Scientist: The target is a DUF2635 domain-containing protein from Burkholderiaceae.

Target sequence: MQTKFVKPARGVVLMPERAYREMPADGTNVPVNPYYLSLLRFGDVDEAVPTTTMPKAAVSPATSGSAASSSSNS

Starting minibinder: SYEDIKNEILDEIVERYKKSEELKKKMDEEMLIAFVSSAIDLIRKKYEGMELSKEDVKEILNKMFSRLKKIKGLTPRNKAKVELVLEVLNQ

Predicted structure:
Amino acid sequence: MQTKFVKPARGVVLMPERAYREMPADGTNVPVNPYYLSLLRFGDVDEAVPTTTMPKAAVSPATSGSAASSSSNS
Amino acid sequence: SYEDIKNEILDEIVERYKKSEELKKKMDEEMLIAFVSSAIDLIRKKYEGMELSKEDVKEILNKMFSRLKKIKGLTPRNKAKVELVLEVLNQ
Repeated sequence: MQTKFVKPARGVVLMPERAYREMPADGTNVPVNPYYLSLLRFGDVDEAVPTTTMPKAAVSPATSGSAASSSSNS
Repeated sequence: SYEDIKNEILDEIVERYKKSEELKKKMDEEMLIAFVSSAIDLIRKKYEGMELSKEDVKEILNKMFSRLKKIKGLTPRNKAKVELVLEVLNQ
């Protein structure tokens, strides 16, 4: 079974295969089928990467100069 | 058979979809079929071992989708699908 990791982009997204539960805001793996492919096309979900570890390159909130101010804009 | 019941219900929903110019702008047929198919497949799985009629499946779908309609914040595409299914099942 092919899957993709996606997360909601702009609203509550239902997961039919999980009894129509609401998709977690952090995302989840979903089957690749016409429903989810259409949601990707319409922009209701985005492809995402599962969070397994915190990347050191971004420097936690510590270096407030660049990471904190630029996280939303760049 | 269950496949026959599934196909009959899907055909009813798709026929209603095809009659609506507004729904064609909000979803495509493949997306709608996948959305509803998953619900019917869940019903088959949950009630495995029971012989459900087409009417039984429709009633269960109606209850499921009535609950979905109450969810706040649904995207317009999900909301439109839920409303379409309920409209067909209540006709």

Colleague: All structures and binding changes here are computational predictions, unconfirmed by measurement.

Scientist: The first candidate changes the binder's phenylalanine 35 to valine and lysine 46 to alanine. What do the original residues touch?

Colleague: Phe35, in helix 3, lies against the target's Pro16, Tyr20 and Tyr35, with a backbone hydrogen bond to Tyr20. Lys46 has no lasting contact. The candidate scores below the starting design, which remains our reference. Its placement on the target is uncertain, but valine is plausibly too small to replace the ring.

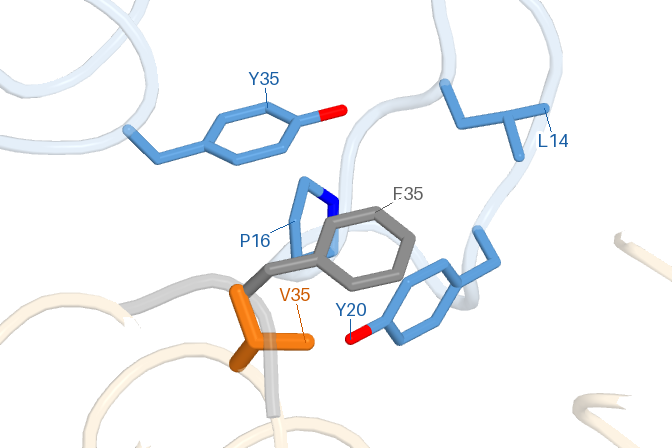
Phenylalanine 35 to valine near target Leu14, Pro16, Tyr20 and Tyr35, with the old side chain gray, the new orange and target residues blue. Throughout, dashed lines are the polar contacts of just the one model drawn; the text goes by what most predictions agree on, which may be fewer bonds.

Scientist: What about lysine 26 to leucine with leucine 42 to asparagine? Lys26 grazes the target's Phe42, while Leu42 rests on its Ala19 and Tyr20.

Colleague: The score is essentially unchanged, so neither is kept. Leu26 still only grazes Phe42, and Asn42 brushes target Pro16, Ala19 and Tyr20. Close packing by Leu42 may be dispensable.

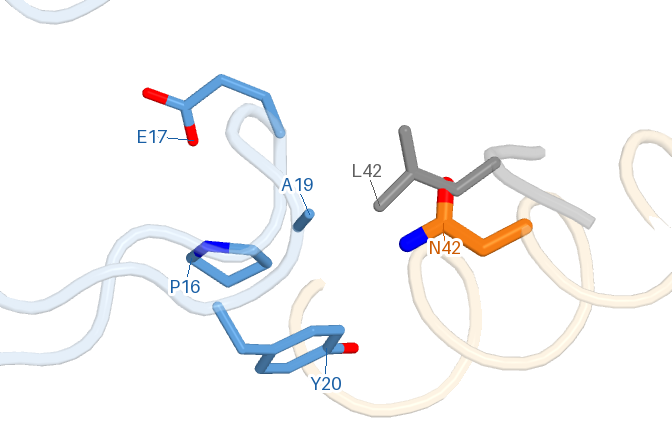
Leucine 42 to asparagine, with target Pro16, Glu17, Ala19 and Tyr20.

Scientist: Suppose we change phenylalanine 35 to isoleucine and leucine 74 to glutamate. Leu74 is a loop residue covering the target's Val12 and Leu14.

Colleague: That is a far poorer predicted binder, with no dependable docking arrangement. Losing the ring and putting a charge beside nonpolar side chains could both hurt, and their effects can't be separated.

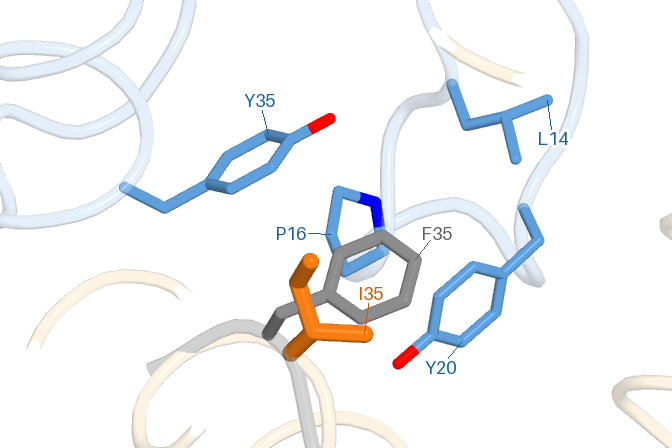
Phenylalanine 35 to isoleucine, overlaid on the earlier pose, with target Leu14, Pro16, Tyr20 and Tyr35.

Scientist: And tyrosine 17 to tryptophan, in helix 1, where the tyrosine has no consistent target contact?

Colleague: It scores level with the reference and is set aside. Trp17 doesn't engage the target either, so the larger ring apparently adds nothing.

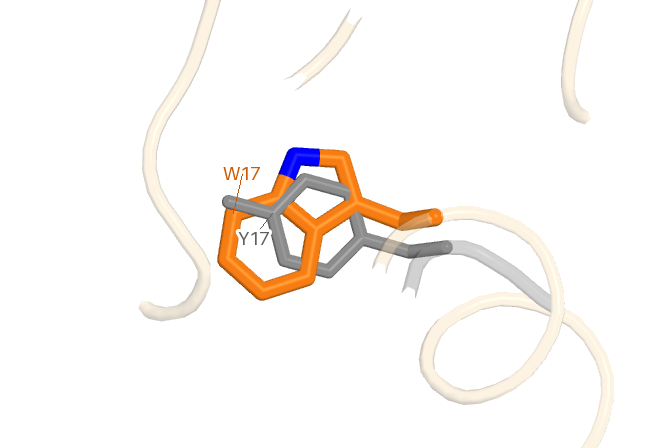
Tyrosine 17 to tryptophan, with no target residue near enough to draw.

Scientist: Glu30, in helix 3, leans on the target's Pro34. How does glutamate 30 to methionine fare?

Colleague: There's no appreciable difference, and the reference stays. Met30 leans on the same proline, which suggests this contact doesn't need a charge.

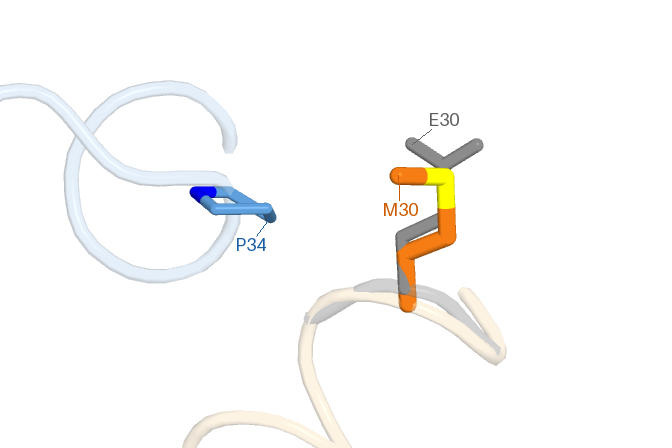
Glutamate 30 to methionine beside target Pro34.

Scientist: Take phenylalanine 35 to tryptophan with glycine 73 to tryptophan. Phe35 has its cluster of target rings, and Gly73 hydrogen-bonds backbone to backbone with target Val12.

Colleague: The pair is inferior by the score, and the complex can't be modelled reliably. Tryptophan might crowd the space around position 35, or disturb a loop that relies on glycine's flexibility.

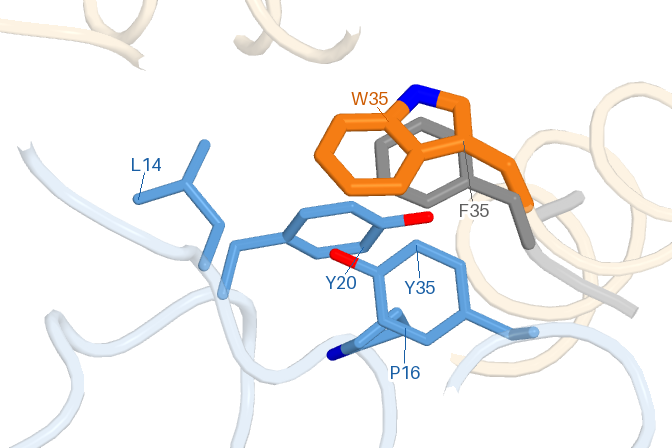
Phenylalanine 35 to tryptophan among target Leu14, Pro16, Tyr20 and Tyr35.

Scientist: What happens with alanine 39 to glycine? Ala39, in helix 3, touches the target's Tyr20 and hydrogen-bonds to it through the backbone.

Colleague: This scores above the reference and replaces it. Gly39 keeps the hydrogen bond and gives up the packing. Glycine usually destabilizes a helix, but removing the methyl group may let Tyr20 settle more comfortably against this one.

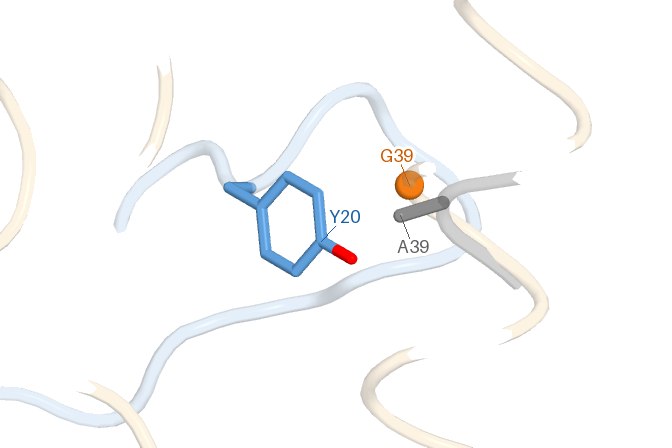
Alanine 39 to glycine next to target Tyr20.

Scientist: Now lysine 25 to proline, glutamate 30 to proline and lysine 81 to tyrosine. In the reference, Lys25 skims target Phe42, Glu30 skims Pro34, and Lys81 lies along Tyr35.

Colleague: The result is about a tie, so none carries forward. Pro25 still skims Phe42, Pro30 sits more fully on Pro34, and Tyr81 meets Tyr35. The binder's Asp28 loses its hydrogen bond to target Ser38, so small gains and losses may cancel.

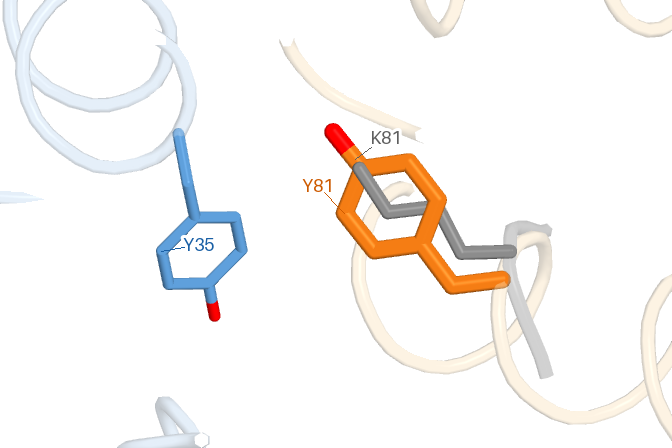
Lysine 81 to tyrosine beside target Tyr35.

Scientist: How about aspartate 28 to proline, glutamate 30 to aspartate and proline 76 to glutamate?

Colleague: Asp28, in a loop, hydrogen-bonds to target Ser38 and forms a salt bridge with Arg41. Glu30 brushes Pro34, and Pro76 has no regular partner. The candidate is a better predicted binder and becomes the reference. Pro28 trades the polar bonds for contact with target Phe42, Asp30 rests on Pro34, and Glu76 stays unengaged. The binder's Thr75 loses its hold on target Gly11 and Val12. Proline may stiffen the loop while covering an aromatic ring, though no substitution can be credited alone.

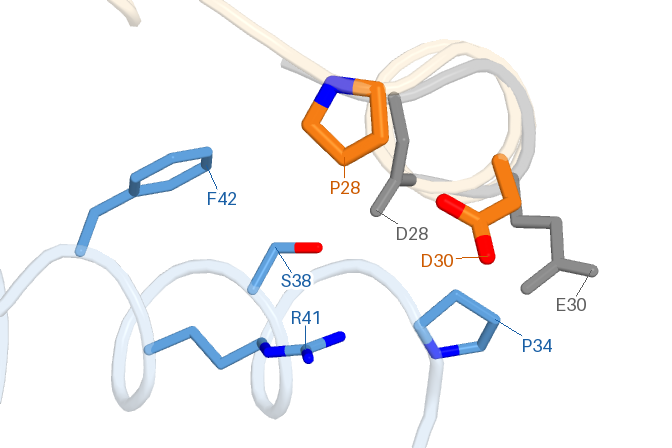
Aspartate 28 to proline and glutamate 30 to aspartate, with target Pro34, Ser38, Arg41 and Phe42.

Scientist: Then consider proline 28 to aspartate with glutamate 48 to proline. Pro28 sits on target Phe42, and Glu48 is a loop residue without a stable target contact.

Colleague: It scores far below the reference, with no trustworthy position on the target. Earlier designs accommodate Asp28, so Pro48 distorting the binder is a reasonable suspicion, although losing Pro28 may contribute.

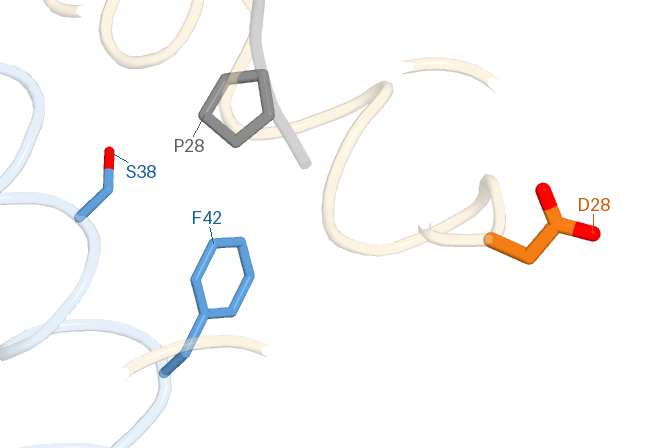
Proline 28 to aspartate, overlaid on the earlier pose, with target Ser38 and Phe42.

Scientist: What of leucine 74 to alanine with lysine 81 to leucine? Leu74 covers target Val12 and Leu14, while Lys81, in helix 5, now has no persistent contact.

Colleague: Together they are superior by the score, and both are kept. Ala74 only just reaches Val12, but Leu81 lies against target Tyr35. The binder's Thr75 regains Gly11 and its backbone bond with Val12, and Pro28 reaches target Ser38. Binder Met31 and Leu68 lose Phe42 and Leu14, respectively. A nonpolar partner for Tyr35 and the restored backbone pairing may outweigh those losses.

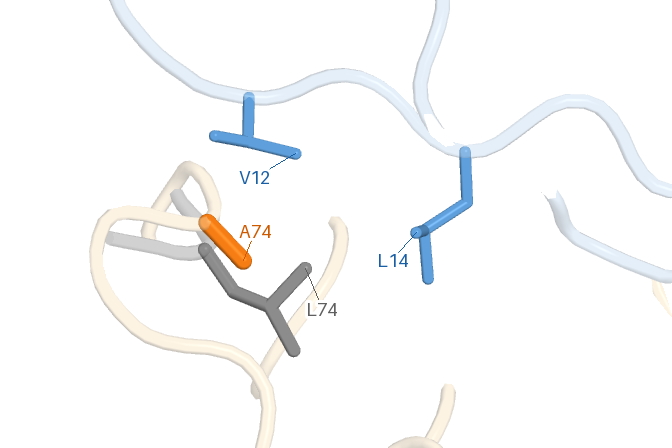
Leucine 74 to alanine, with target Val12 and Leu14.

Scientist: The binder's Arg77 touches target Phe42 and forms a salt bridge with Asp44, but sits near the positive Arg10. What does arginine 77 to glutamate do?

Colleague: It makes a poorer predicted binder, so arginine stays. Glu77 keeps Phe42 and bridges to Arg10, but now faces the negative Asp44. Elsewhere, binder Met31 and Leu68 recover their lost contacts, while Pro28 loses Ser38. I infer that complementing Asp44 matters more than complementing Arg10.

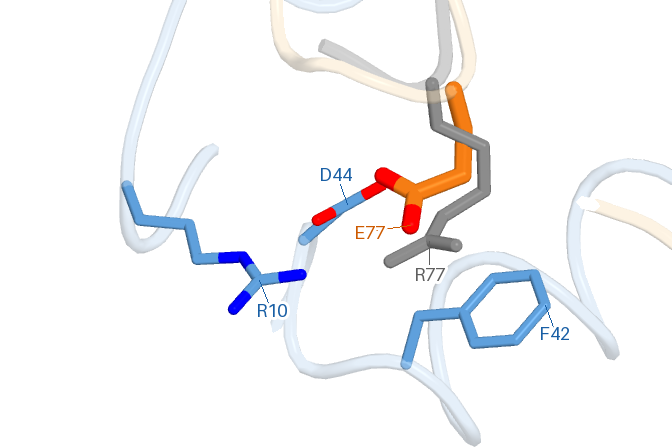
Arginine 77 to glutamate among target Arg10, Phe42 and Asp44.

Scientist: And aspartate 30 to glutamate with alanine 74 to serine? Asp30 contacts target Pro34, and Ala74 grazes Val12.

Colleague: The score hardly moves, and the reference stands. Both new residues make much the same contacts as the old, as you might expect of conservative substitutions. Binder Leu68 regains target Leu14 without evident benefit.

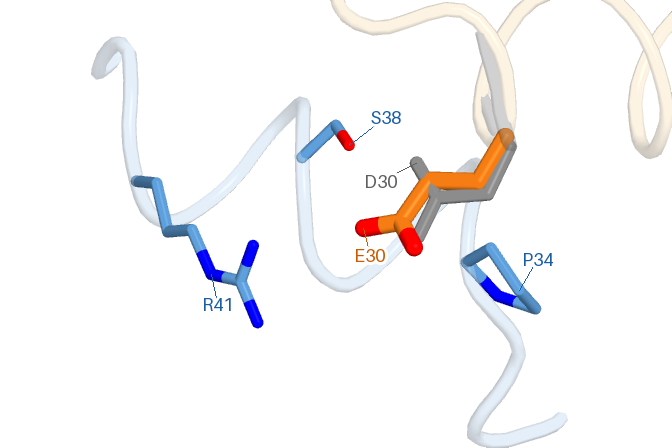
Aspartate 30 to glutamate, with target Pro34, Ser38 and Arg41.

Scientist: Try leucine 42 to methionine with leucine 68 to lysine. Here Leu42 touches target Ala19, and Leu68, in helix 4, flanks Tyr20.

Colleague: That candidate scores below the reference. Met42 adds target Glu17, and Lys68 stays against Tyr20 while hydrogen-bonding to its backbone. However, binder Gly39 loses its bond to Tyr20, Pro28 loses Ser38, and Asn78 loses Leu14. Since position 42 tolerates asparagine, I suspect the lysine unsettles the nonpolar surroundings of Tyr20, though it isn't tested alone.

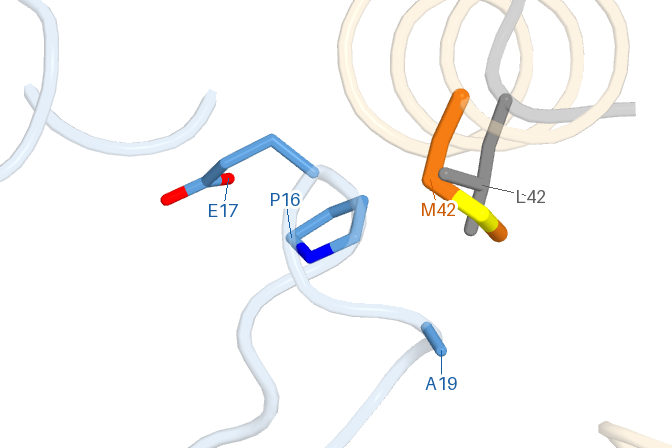
Leucine 42 to methionine near target Pro16, Glu17 and Ala19.

Scientist: What about alanine 34 to valine with serine 53 to threonine? Ala34 meets the target's Pro34 and Tyr35, whereas Ser53 is in a loop with no sustained target contact.

Colleague: We get a better predicted binder and a new reference. Val34 has the same partners, and Thr53 still has none. Valine's extra bulk may fit those rings more snugly, but an indirect effect of threonine remains possible.

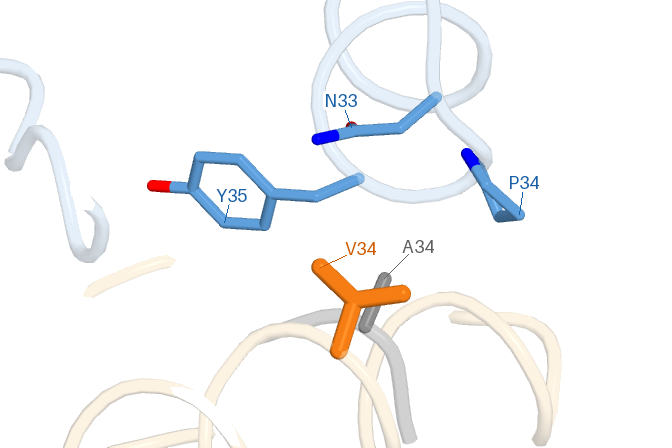
Alanine 34 to valine, with target Asn33, Pro34 and Tyr35.

Scientist: Next comes phenylalanine 35 to isoleucine, methionine 64 to valine and leucine 68 to isoleucine. All the originals contact target Tyr20, and Phe35 also spans Pro16 and Tyr35.

Colleague: By the score, it is greatly inferior. Ile35 keeps Tyr35 and the backbone bond but no longer nestles against Pro16 or Tyr20. Val64 and Ile68 still reach Tyr20, with Ile68 adding Leu14, while binder Thr75 detaches from target Arg10, Gly11 and Val12. Every candidate replacing Phe35 has fallen back, which points to that ring, although each carries other substitutions.

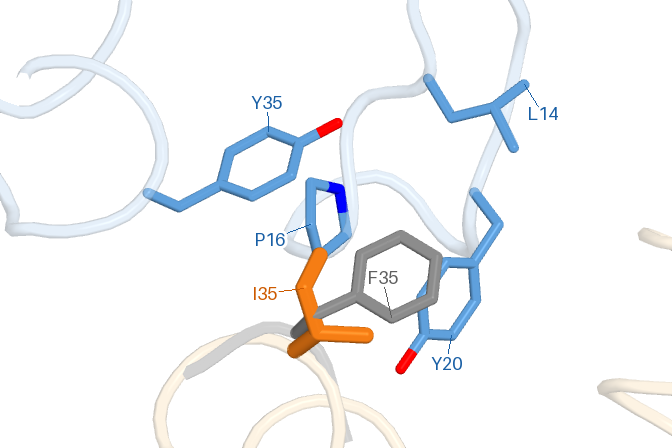
Phenylalanine 35 to isoleucine, with target Leu14, Pro16, Tyr20 and Tyr35.

Scientist: How does aspartate 30 to asparagine fare with phenylalanine 65 to leucine? Asp30 adjoins target Pro34, and Phe65, in helix 4, adjoins Tyr20.

Colleague: The pair scores below the reference. Both contacts survive, and binder Leu61, Met64 and Ile71 even gain target Tyr20, Ala19 and Glu22, respectively. The contacts don't explain the drop. Position 30 has been permissive, so losing the aromatic ring at 65 is my tentative guess.

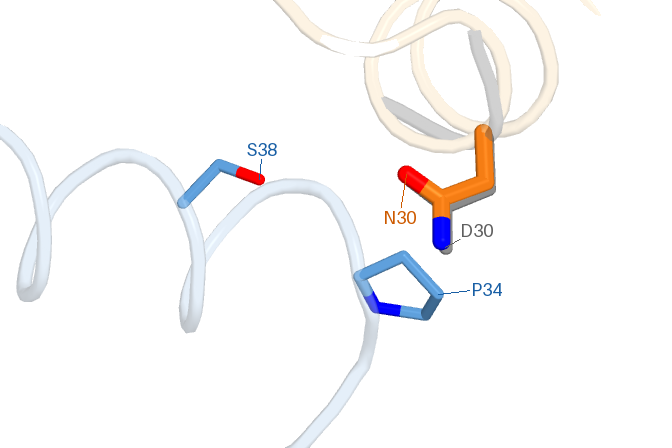
Aspartate 30 to asparagine near target Pro34 and Ser38.

Scientist: Consider methionine 31 to histidine with alanine 74 to leucine. Met31, in helix 3, fits against target Tyr35, Ser38 and Leu39, while Ala74 skims Val12.

Colleague: This is a poorer predicted binder. His31 keeps those neighbors and adds a hydrogen bond to Ser38. Leu74 covers Val12 and Leu14, and binder Phe35 also reaches Leu14. But binder Pro28 loses Phe42, Thr75 loses Arg10, and Asn78 loses its bond to Leu14's backbone. A rigid, polar histidine may suit this largely nonpolar patch less than flexible methionine does.

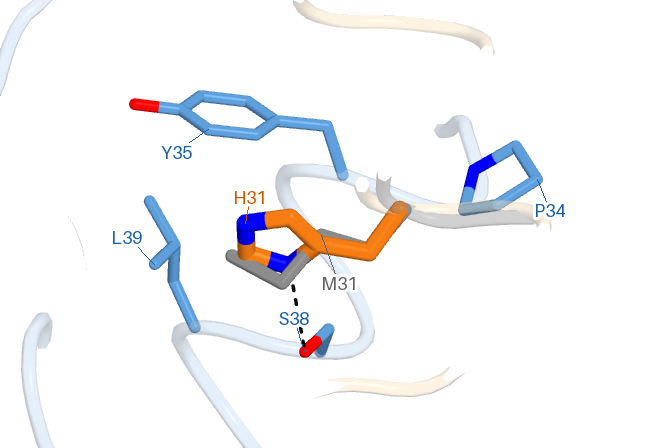
Methionine 31 to histidine, with the old binder overlaid on the new pose, beside target Pro34, Tyr35, Ser38 and Leu39.

Scientist: And alanine 74 to leucine with leucine 81 to methionine? In the reference, they only brush target Val12 and Tyr35, respectively.

Colleague: It scores above the reference, and both carry forward. Leu74 covers Val12 and Leu14, Met81 settles against Tyr35, and binder Phe35 gains Leu14. Binder Thr75 loses Arg10, and Arg77 fits less closely against Asp44 while keeping the salt bridge. Fuller nonpolar coverage probably helps, and the result casts more suspicion on His31 in the previous candidate. Still, Ala74 also appears in an improved design, so leucine's own contribution is unresolved.

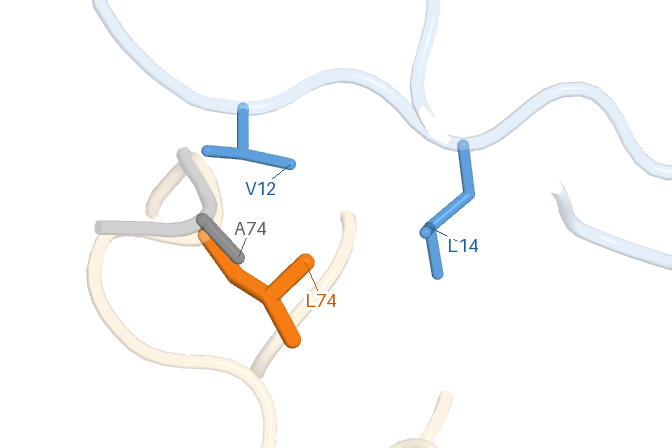
Alanine 74 to leucine beside target Val12 and Leu14.

Scientist: Which design comes out best overall?

Colleague: That last candidate, which scores far above the start and has a confidently modelled interface. It carries Pro28, Asp30, Val34, Gly39, Thr53, Glu76 and Met81, with the original Leu74 restored.

Final sequence: SYEDIKNEILDEIVERYKKSEELKKKMPEDMLIVFVSSGIDLIRKKYEGMELTKEDVKEILNKMFSRLKKIKGLTERNKAMVELVLEVLNQ

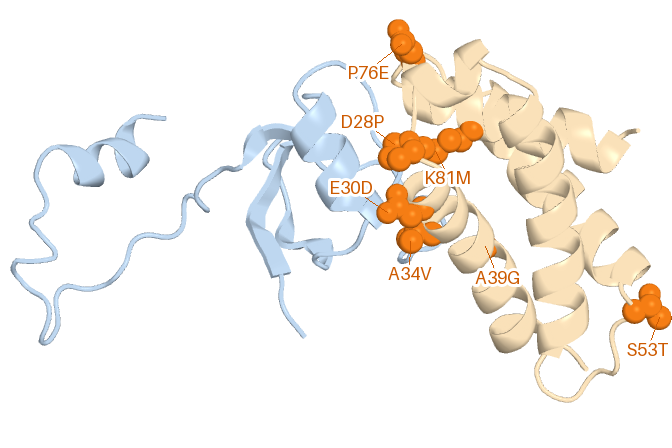
The final complex, with the target pale blue, the binder pale orange and side chains that differ from the start as orange spheres.

Scientist: So what does this target want from a binder?

Colleague: The predictions favor nonpolar coverage of its Tyr20 and Tyr35. The binder's Phe35 spans both, along with target Leu14 and Pro16. Around Tyr20, they favor glycine at binder position 39, for its backbone bond and probably its small size, supported by Met64, Phe65 and Leu68. Around Tyr35, they favor Met31, Val34 and a nonpolar side chain at 81, with Pro28 covering the target's nearby Phe42.

They also favor binder Gly73 and Thr75 pairing with the backbone of target Val12, Asn78 hydrogen-bonding to Leu14 and Tyr35, and a positive Arg77 facing Asp44. Binder position 30 is permissive, and 74 accepts small or nonpolar residues.

The clearest thing to avoid is a negative charge at 77. With less certainty, because the substitutions come in combinations, the predictions disfavor replacing Phe35 or Phe65, charges at 68 or 74, histidine at 31, proline at 48 and bulk at 73.